Student: The target is the tRNA threonylcarbamoyladenosine biosynthesis protein TsaE, from Chloroflexota.

Target sequence: MNHYSVTLQGLDKTAALGAVIAEHLRPGDRVLLHGEMGAGKTTLARSIGAALQAAPPLSSPTFILLSEHSGRLPIWHLDAYRLGPGADPNASGLLDERQLLGVTLIEWPEYFGITADGLLGASDLHLTITGSDEGVRSVDLRTGDAERLAAIAAQWQAQHVGATER

Starting nanobody: QVQLQESGGGLVQAGGSLRLSCAASGSISGVLAMTWYRQAPGKQREWVATMYINGATRYASSVEGRFTLSRDNAKNTVYLQMNSLKPEDTAVYYCNLYIAPPDYWGQGTQVTVSS

This is the structural model for those sequences.
């Protein structure tokens, strides 16, 4: 099973997780951000984008369905909520073969029929974010690439040895 | 509470230079970048330049080579050096402290470039 969970206390920890994830992203990868409205999907997306040096910086995609940024890799940022349930990104013309050159950050991937507990692709990194009133977030990481997830976990643990993770 | 104060705007002739400053006061965690945006009358706000927390910089293509970011970490201040100014650079320039939403914004400083 390709599953790893972290608990984040504070925005500095969210920024740090975004940086660790970004170091393990490769051309063709999709980062799939699951969670309820207000859970912290956009915060984590911004942290990943900043670590990739996105230019322009990531913003809310609510006014633009797909935004393109330069960075360490080309970056596409998409909020599927605006497309409605059952949308097909290929039929809409939003996505094409260019995403193979970089990374695609997708908020609300369920609207494309991509669920948090569905089939795992090796190029897909599922992030399920659960927030609390105390500003603590839980992030569950799932992918079909067990070696990459182990590397992410090892790097996170090495950087946060002795830190409170609860 | 974080507050941003921009300064350094004004009137300048085409070809001239200005240096904008954005000073952040207060302590804040989770800062990802400090960013400049601008808005000309009747136009949408436009991204200009970003300095990420690690010191890397990125620029909009319309200003690259003319505008340069620098930082004084002791003062929590980012500077935008604007050289070879053109009339199309005329806008209100806004500083943005890029963190988890909501961001922090300055009040803006007017830059006017006469032909």
């Amino acid at each position: 099973m390709n599953h790893y969970s972290v608990t984040l206390q504070g925005l500095d920890k969210t920024a740090a997780l975004g940086a660790v994830i970004a170091e393990h992203l490769r051309p063709g990868d999709r980062v799939l951000l699951h969670g309820e409205m207000g859970a912290g999907k956009t915060t984590l997306a911004r942290s990943i984008g900043a670590a990739l040096q996105a230019a322009p910086p990531l913003s809310s995609p609510t006014f633009i369905l797909l935004s393109e940024h330069s960075g360490r890799l080309p970056i596409w940022h998409l909020d599927a909520y605006r497309l409605g349930p059952g949308a097909d990104p290929n039929a809409s013309g939003l996505l094409d073969e260019r995403q193979l050159l970089g990374v695609t950050l997708i908020e609300w991937p369920e609207y494309f029929g991509i669920t948090a507990d569905g089939l795992l692709g090796a190029s897909d990194l599922h992030l399920t974010i659960t927030g609390s009133d105390e500003g603590v977030r839980s992030v569950d990481l799932r992918t079909g690439d067990a070696e990459r997830l182990a590397a992410i976990a090892a790097q996170w643990q090495a950087q946060h040895v002795g830190a409170t993770e609860r | 509470q974080v507050q941003l104060q921009e300064s350094g705007g004004g009137l300048v002739q085409a070809g001239g230079s200005l240096r904008l400053s954005c000073a952040a006061s207060g302590s804040i965690s989770g800062v990802l970048a400090m960013t400049w945006y601008r808005q000309a009358p009747g136009k949408q706000r436009e991204w200009v330049a970003t300095m990420y927390i690690n010191g890397a910089t990125r620029y909009a293509s319309s200003v690259e080579g003319r505008f340069t970011l620098s930082r004084d970490n002791a003062k929590n201040t980012v500077y935008l050096q604007m050289n070879s100014l053109k009339p199309e650079d005329t806008a209100v320039y806004y500083c943005n402290l890029y963190i988890a939403p909501p961001d922090y914004w300055g009040q803006g400083t007017q830059v006017t470039v006469s032909s």

Tutor: All the structures and binding effects we discuss are computed predictions, not measurements.

Student: Numbering straight along each chain, what does Y52->P in the binder's CDR2 do to binding strength?

Tutor: Predicted binding strength falls sharply. Y52 lies against the target's A50 and Q53, where a helix gives way to a loop, and hydrogen-bonds to the backbone of the target's A54. With proline, the candidate has no reliable docked position. Proline removes the broad ring and constrains the backbone, and either could be responsible. The starting design remains the parent, the design to beat.

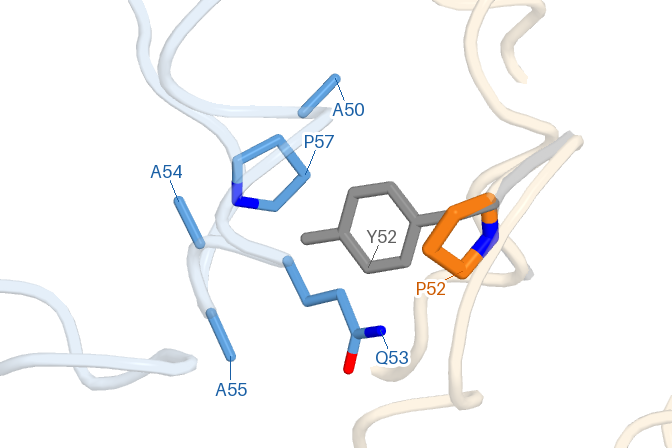
Y52->P laid onto the earlier design's pose near the target's A50, Q53 and A54, with the old side chain gray, the new one orange and target residues blue. Only one of the repeated predictions is pictured each time, with dashes for its possible hydrogen bonds; a bond that most other predictions lack is treated as absent in the text.

Student: Is A56->L, also in CDR2, a favourable swap?

Tutor: No, it is predicted to be strongly unfavourable, so the parent stays. The binder's A56 rests against the target's Q53, and with leucine there the complex cannot be placed with confidence. My inference is that a methyl group fits beside this polar residue, while a bulky, branched side chain crowds it.

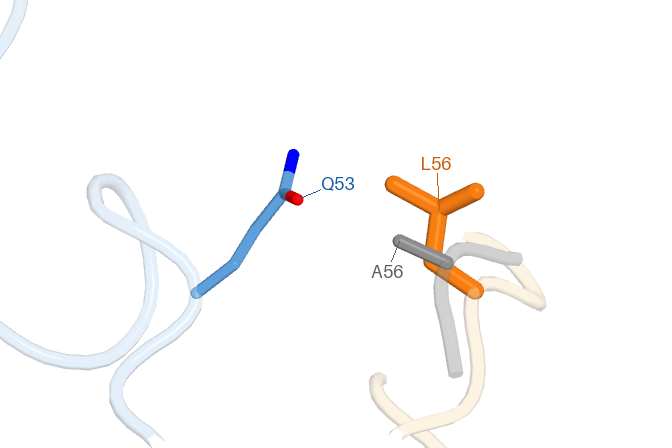
A56->L beside the target's Q53.

Student: How does Y52->F alter the interaction?

Tutor: The modelled interaction is enhanced, and this candidate becomes the parent. Phenylalanine keeps the contacts with the target's A50 and Q53 but gives up the hydrogen bond to A54. That suggests the ring is the useful part. A hydroxyl has to shed water to enter an interface, and this one's bond may not repay that cost.

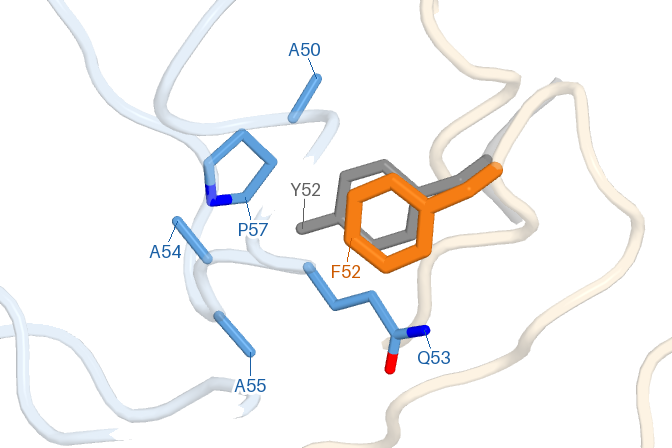
Y52->F with the target's A50, Q53, A54, A55 and P57.

Student: Would you expect I99->T in CDR3 to loosen the binder's hold?

Tutor: No, the predicted hold tightens a great deal, and T99 joins F52 in the parent. Both isoleucine and threonine make a backbone hydrogen bond to R46, on a target helix, so the contacts don't explain the gain. Perhaps a smaller, polar side chain suits the loop's shape or its exposure to water.

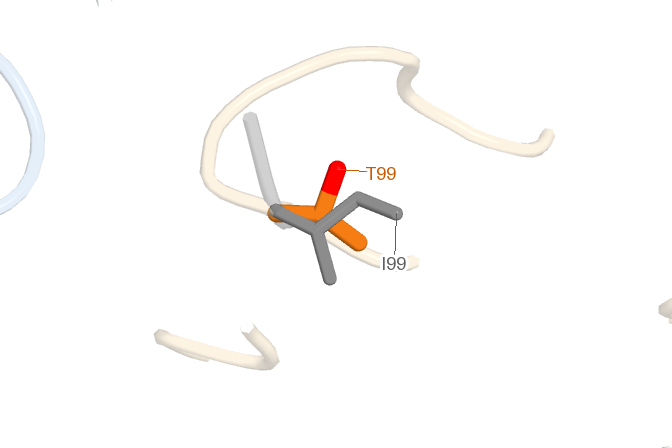
I99->T, with no target residue close enough to be drawn.

Student: What is the impact of P101->A, further along CDR3?

Tutor: Computed binding strength increases, so this swap is carried forward. P101 sits against the target's R46, whereas alanine only grazes L11, T43 and R46. Next door, the binder's A100 loses its contact with T43 but gains a backbone hydrogen bond to R46. Removing the rigid proline plausibly lets the loop turn its backbone toward the arginine.

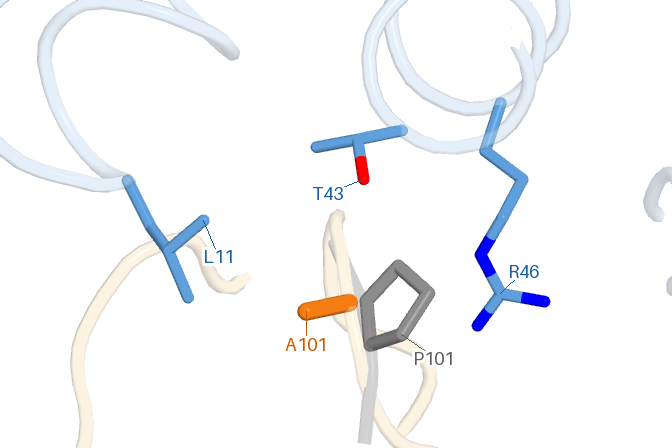
P101->A near the target's L11, T43 and R46.

Student: Is S29->H in CDR1 favourable?

Tutor: It is predicted to be about neutral, and the parent keeps serine. S29 just brushes the target's L11 and D12, while histidine leans on D12 and hydrogen-bonds to it. An extra bond need not bring a gain: at the rim of an interface, it may simply replace one that the aspartate makes with water.

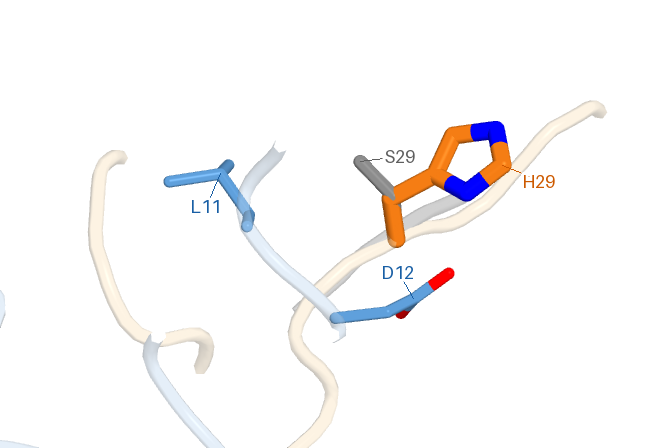
S29->H near the target's L11 and D12.

Student: How does R58->I in CDR2 change the interaction?

Tutor: The predicted interaction is greatly diminished, so the parent is unchanged. In the parent, R58 lies along the target's A55 and G71, and hydrogen-bonds to Q53 and to the backbone of G71. Isoleucine retains only the A55 contact, and the binder's A56 also parts from Q53. Arginine seems to bridge two stretches of target loop, which a shorter side chain with no hydrogen-bond donors cannot do.

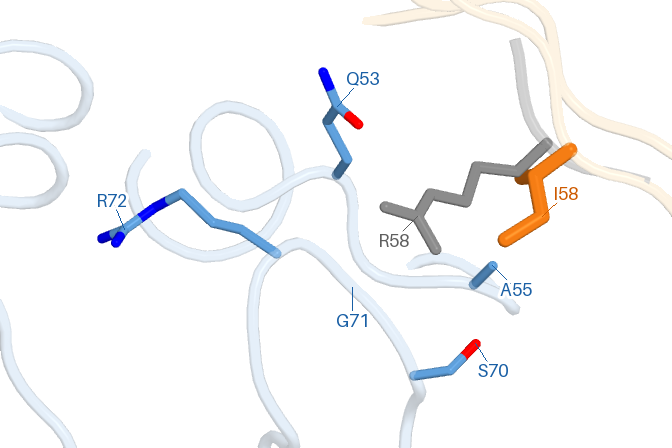
R58->I with the target's Q53, A55, S70, G71 and R72.

Student: Would R58->D loosen the hold?

Tutor: Yes, it is expected to loosen severely, and R58 stays. The contacts with the target's Q53, A55 and G71 give way to a complex with no dependable arrangement. Aspartate is polar, but it is short and negative, and it accepts hydrogen bonds where arginine donates them. Together with isoleucine, it suggests that the position needs both reach and donors.

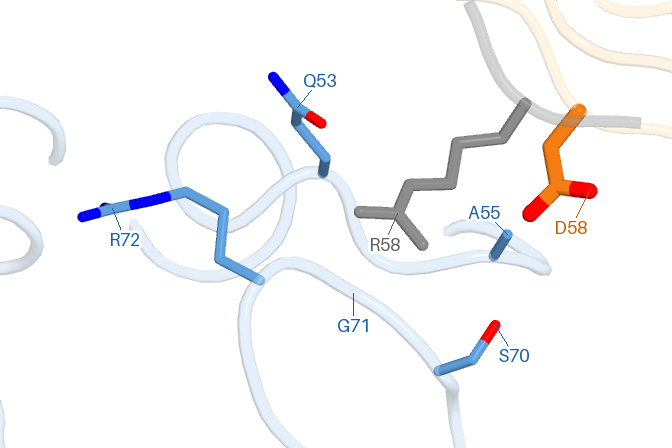
R58->D with the target's Q53, A55, S70, G71 and R72.

Student: What effect does T50->I in CDR2 have on binding strength?

Tutor: Predicted strength is essentially unaffected, so the parent retains threonine. T50 only skims the target's P57, and isoleucine meets it more fully, as a nonpolar side chain might. Meanwhile the binder's R58 gains contact with the target's Q53 and a hydrogen bond to its backbone, while A56 loses touch with it. These small shifts may cancel out.

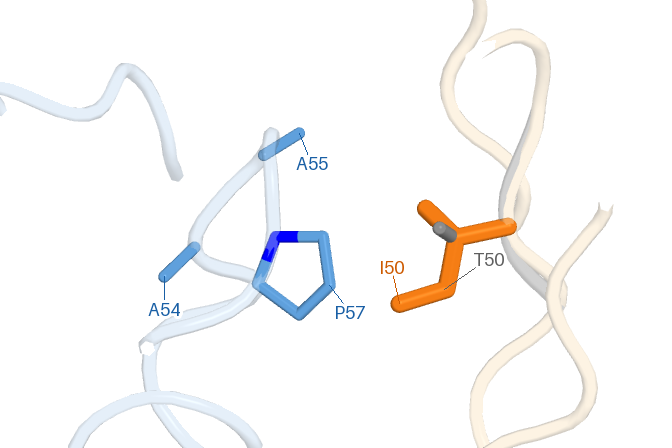
T50->I near the target's A54, A55 and P57.

Student: Is L32->M in CDR1 a favourable change?

Tutor: No, the prediction is markedly unfavourable, and the parent keeps leucine. L32 nestles among the target's helical residues A15, R46, S47 and A50, and methionine touches the same four. The binder's Y98 gains a contact with A50, and A56 loses its contact with Q53, but that loss also accompanies the neutral T50->I. The contacts therefore don't account for so large a drop. Leucine's compact, branched shape may fill the site better than a flexible chain.

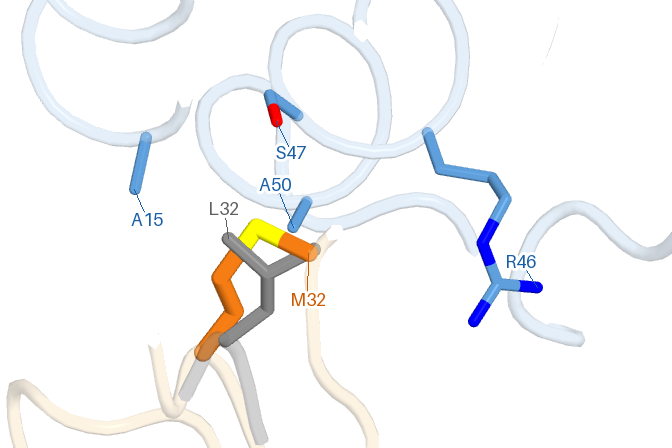
L32->M among the target's A15, R46, S47 and A50.

Student: How does F52->M alter the interaction?

Tutor: The computed interaction is much diminished, and F52 stays. Phenylalanine covers the target's A50 and Q53, whereas the methionine candidate finds no convincing way to dock. Being hydrophobic is apparently not enough. Tyrosine and phenylalanine both support a modelled complex, while proline and methionine do not, which points to a need for a flat aromatic ring.

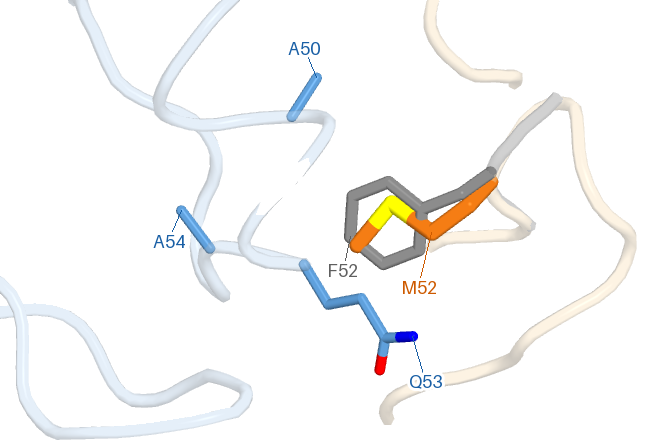
F52->M beside the target's A50, Q53 and A54.

Student: Would you expect L32->R to loosen the hold?

Tutor: Yes, the predicted hold is far looser, so the parent stands. Leucine's fit against the target's A15, R46, S47 and A50 is replaced by an uncertain placement of the whole binder. Arginine would bring a long, positively charged side chain between two alanines and beside another arginine. Since uncharged methionine also fares badly, shape probably matters as well as charge.

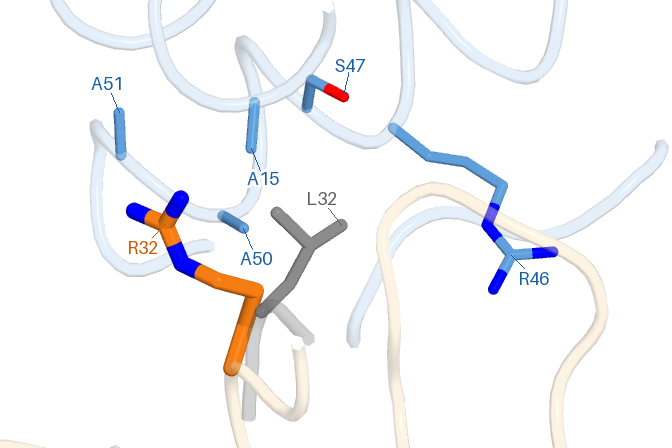
L32->R among the target's A15, R46, S47, A50 and A51.

Student: What does P102->E in CDR3 do to binding strength?

Tutor: Predicted binding strength increases, and this candidate becomes the parent. P102 has only a glancing contact with the target's R46, while E102 makes a backbone hydrogen bond to it. A negative charge near arginine could help, but no salt bridge from E102 appears. As at position 101, losing a proline may free the backbone to engage R46.

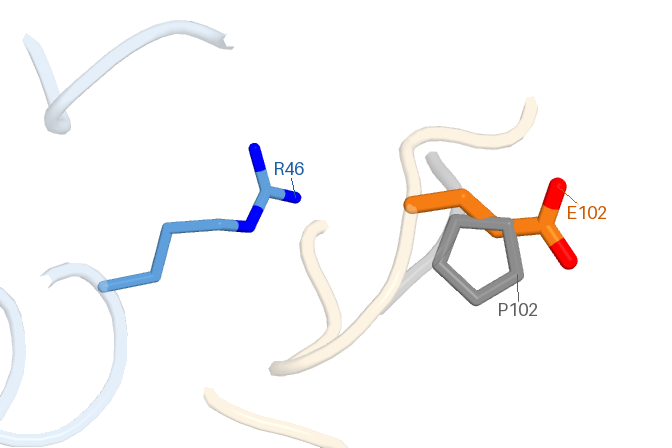
P102->E near the target's R46.

Student: Is E102->H favourable?

Tutor: It is roughly neutral in the predictions, so E102 remains. Histidine makes the same backbone hydrogen bond to the target's R46. Because the negative charge can go at no evident cost, the gain over proline more likely comes from the backbone than from glutamate's side chain.

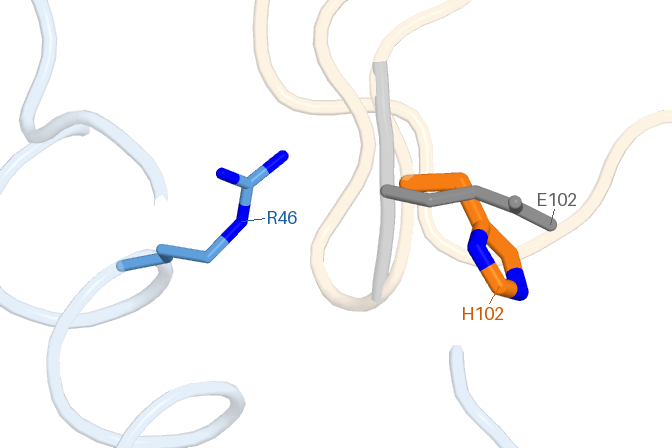
E102->H near the target's R46.

Student: How does A100->G in CDR3 affect the interaction?

Tutor: The modelled interaction is diminished, and the parent keeps alanine. A100 makes a backbone hydrogen bond to the target's R46. Glycine preserves it and adds another to T43, so the contacts alone don't explain the decline. Glycine may leave the loop so flexible that ordering it on the target costs more than the new bond returns.

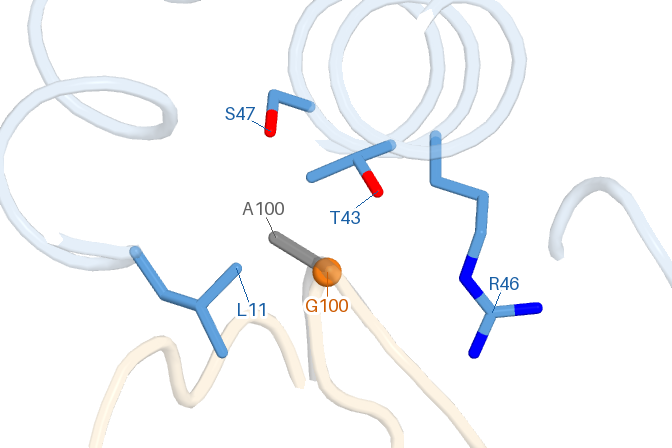
A100->G with the target's L11, T43, R46 and S47.

Student: Which design comes out best overall?

Tutor: The one carrying Y52->F + I99->T + P101->A + P102->E. It is predicted to bind far better than the starting nanobody, and its interface is modelled with confidence.

Final sequence: QVQLQESGGGLVQAGGSLRLSCAASGSISGVLAMTWYRQAPGKQREWVATMFINGATRYASSVEGRFTLSRDNAKNTVYLQMNSLKPEDTAVYYCNLYTAAEDYWGQGTQVTVSS

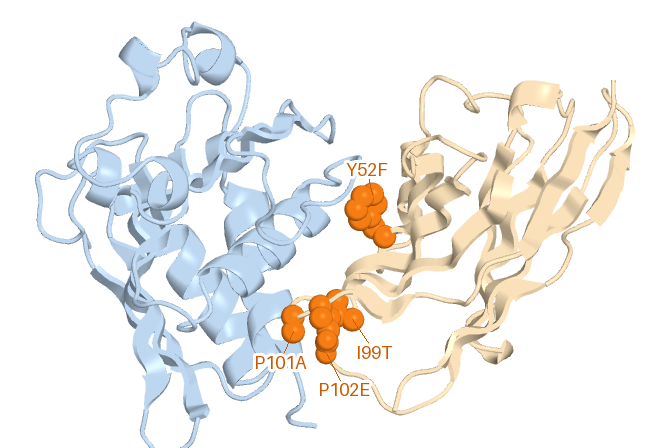
The whole final complex, with the target pale blue, the binder pale orange and the side chains that differ from the start as orange spheres.

Student: What does this target want from a binder?

Tutor: The predictions favour a CDR3 that gathers around the target's R46. The binder's T99, A100 and E102 offer it backbone hydrogen bonds, D103 forms a salt bridge, and Y98 lies against it while also reaching the target's P57 and L58. Threonine is preferred to isoleucine at 99, alanine to glycine at 100, and alanine to proline at 101, where it contacts the target's L11. At 102, glutamate and histidine serve about equally.

Elsewhere on the binder, they favour leucine at 32 against the target's helices, an aromatic ring at 52, preferably phenylalanine, a small residue at 56, and arginine at 58 to link the target's Q53 and G71. The binder's W47 covers the target's A55, P56 and P57, and G30 makes a backbone hydrogen bond to D12. Those two, like Y98 and D103, are never swapped, so their importance is inferred from contacts alone.

The predictions argue against methionine or arginine at 32, proline or methionine at 52, bulk at 56, shorter side chains lacking donors at 58, and proline at 101 or 102. Added contacts at 29 and 50 bring no clear predicted gain, so shape and backbone fit appear to matter more here than simply touching more of the target.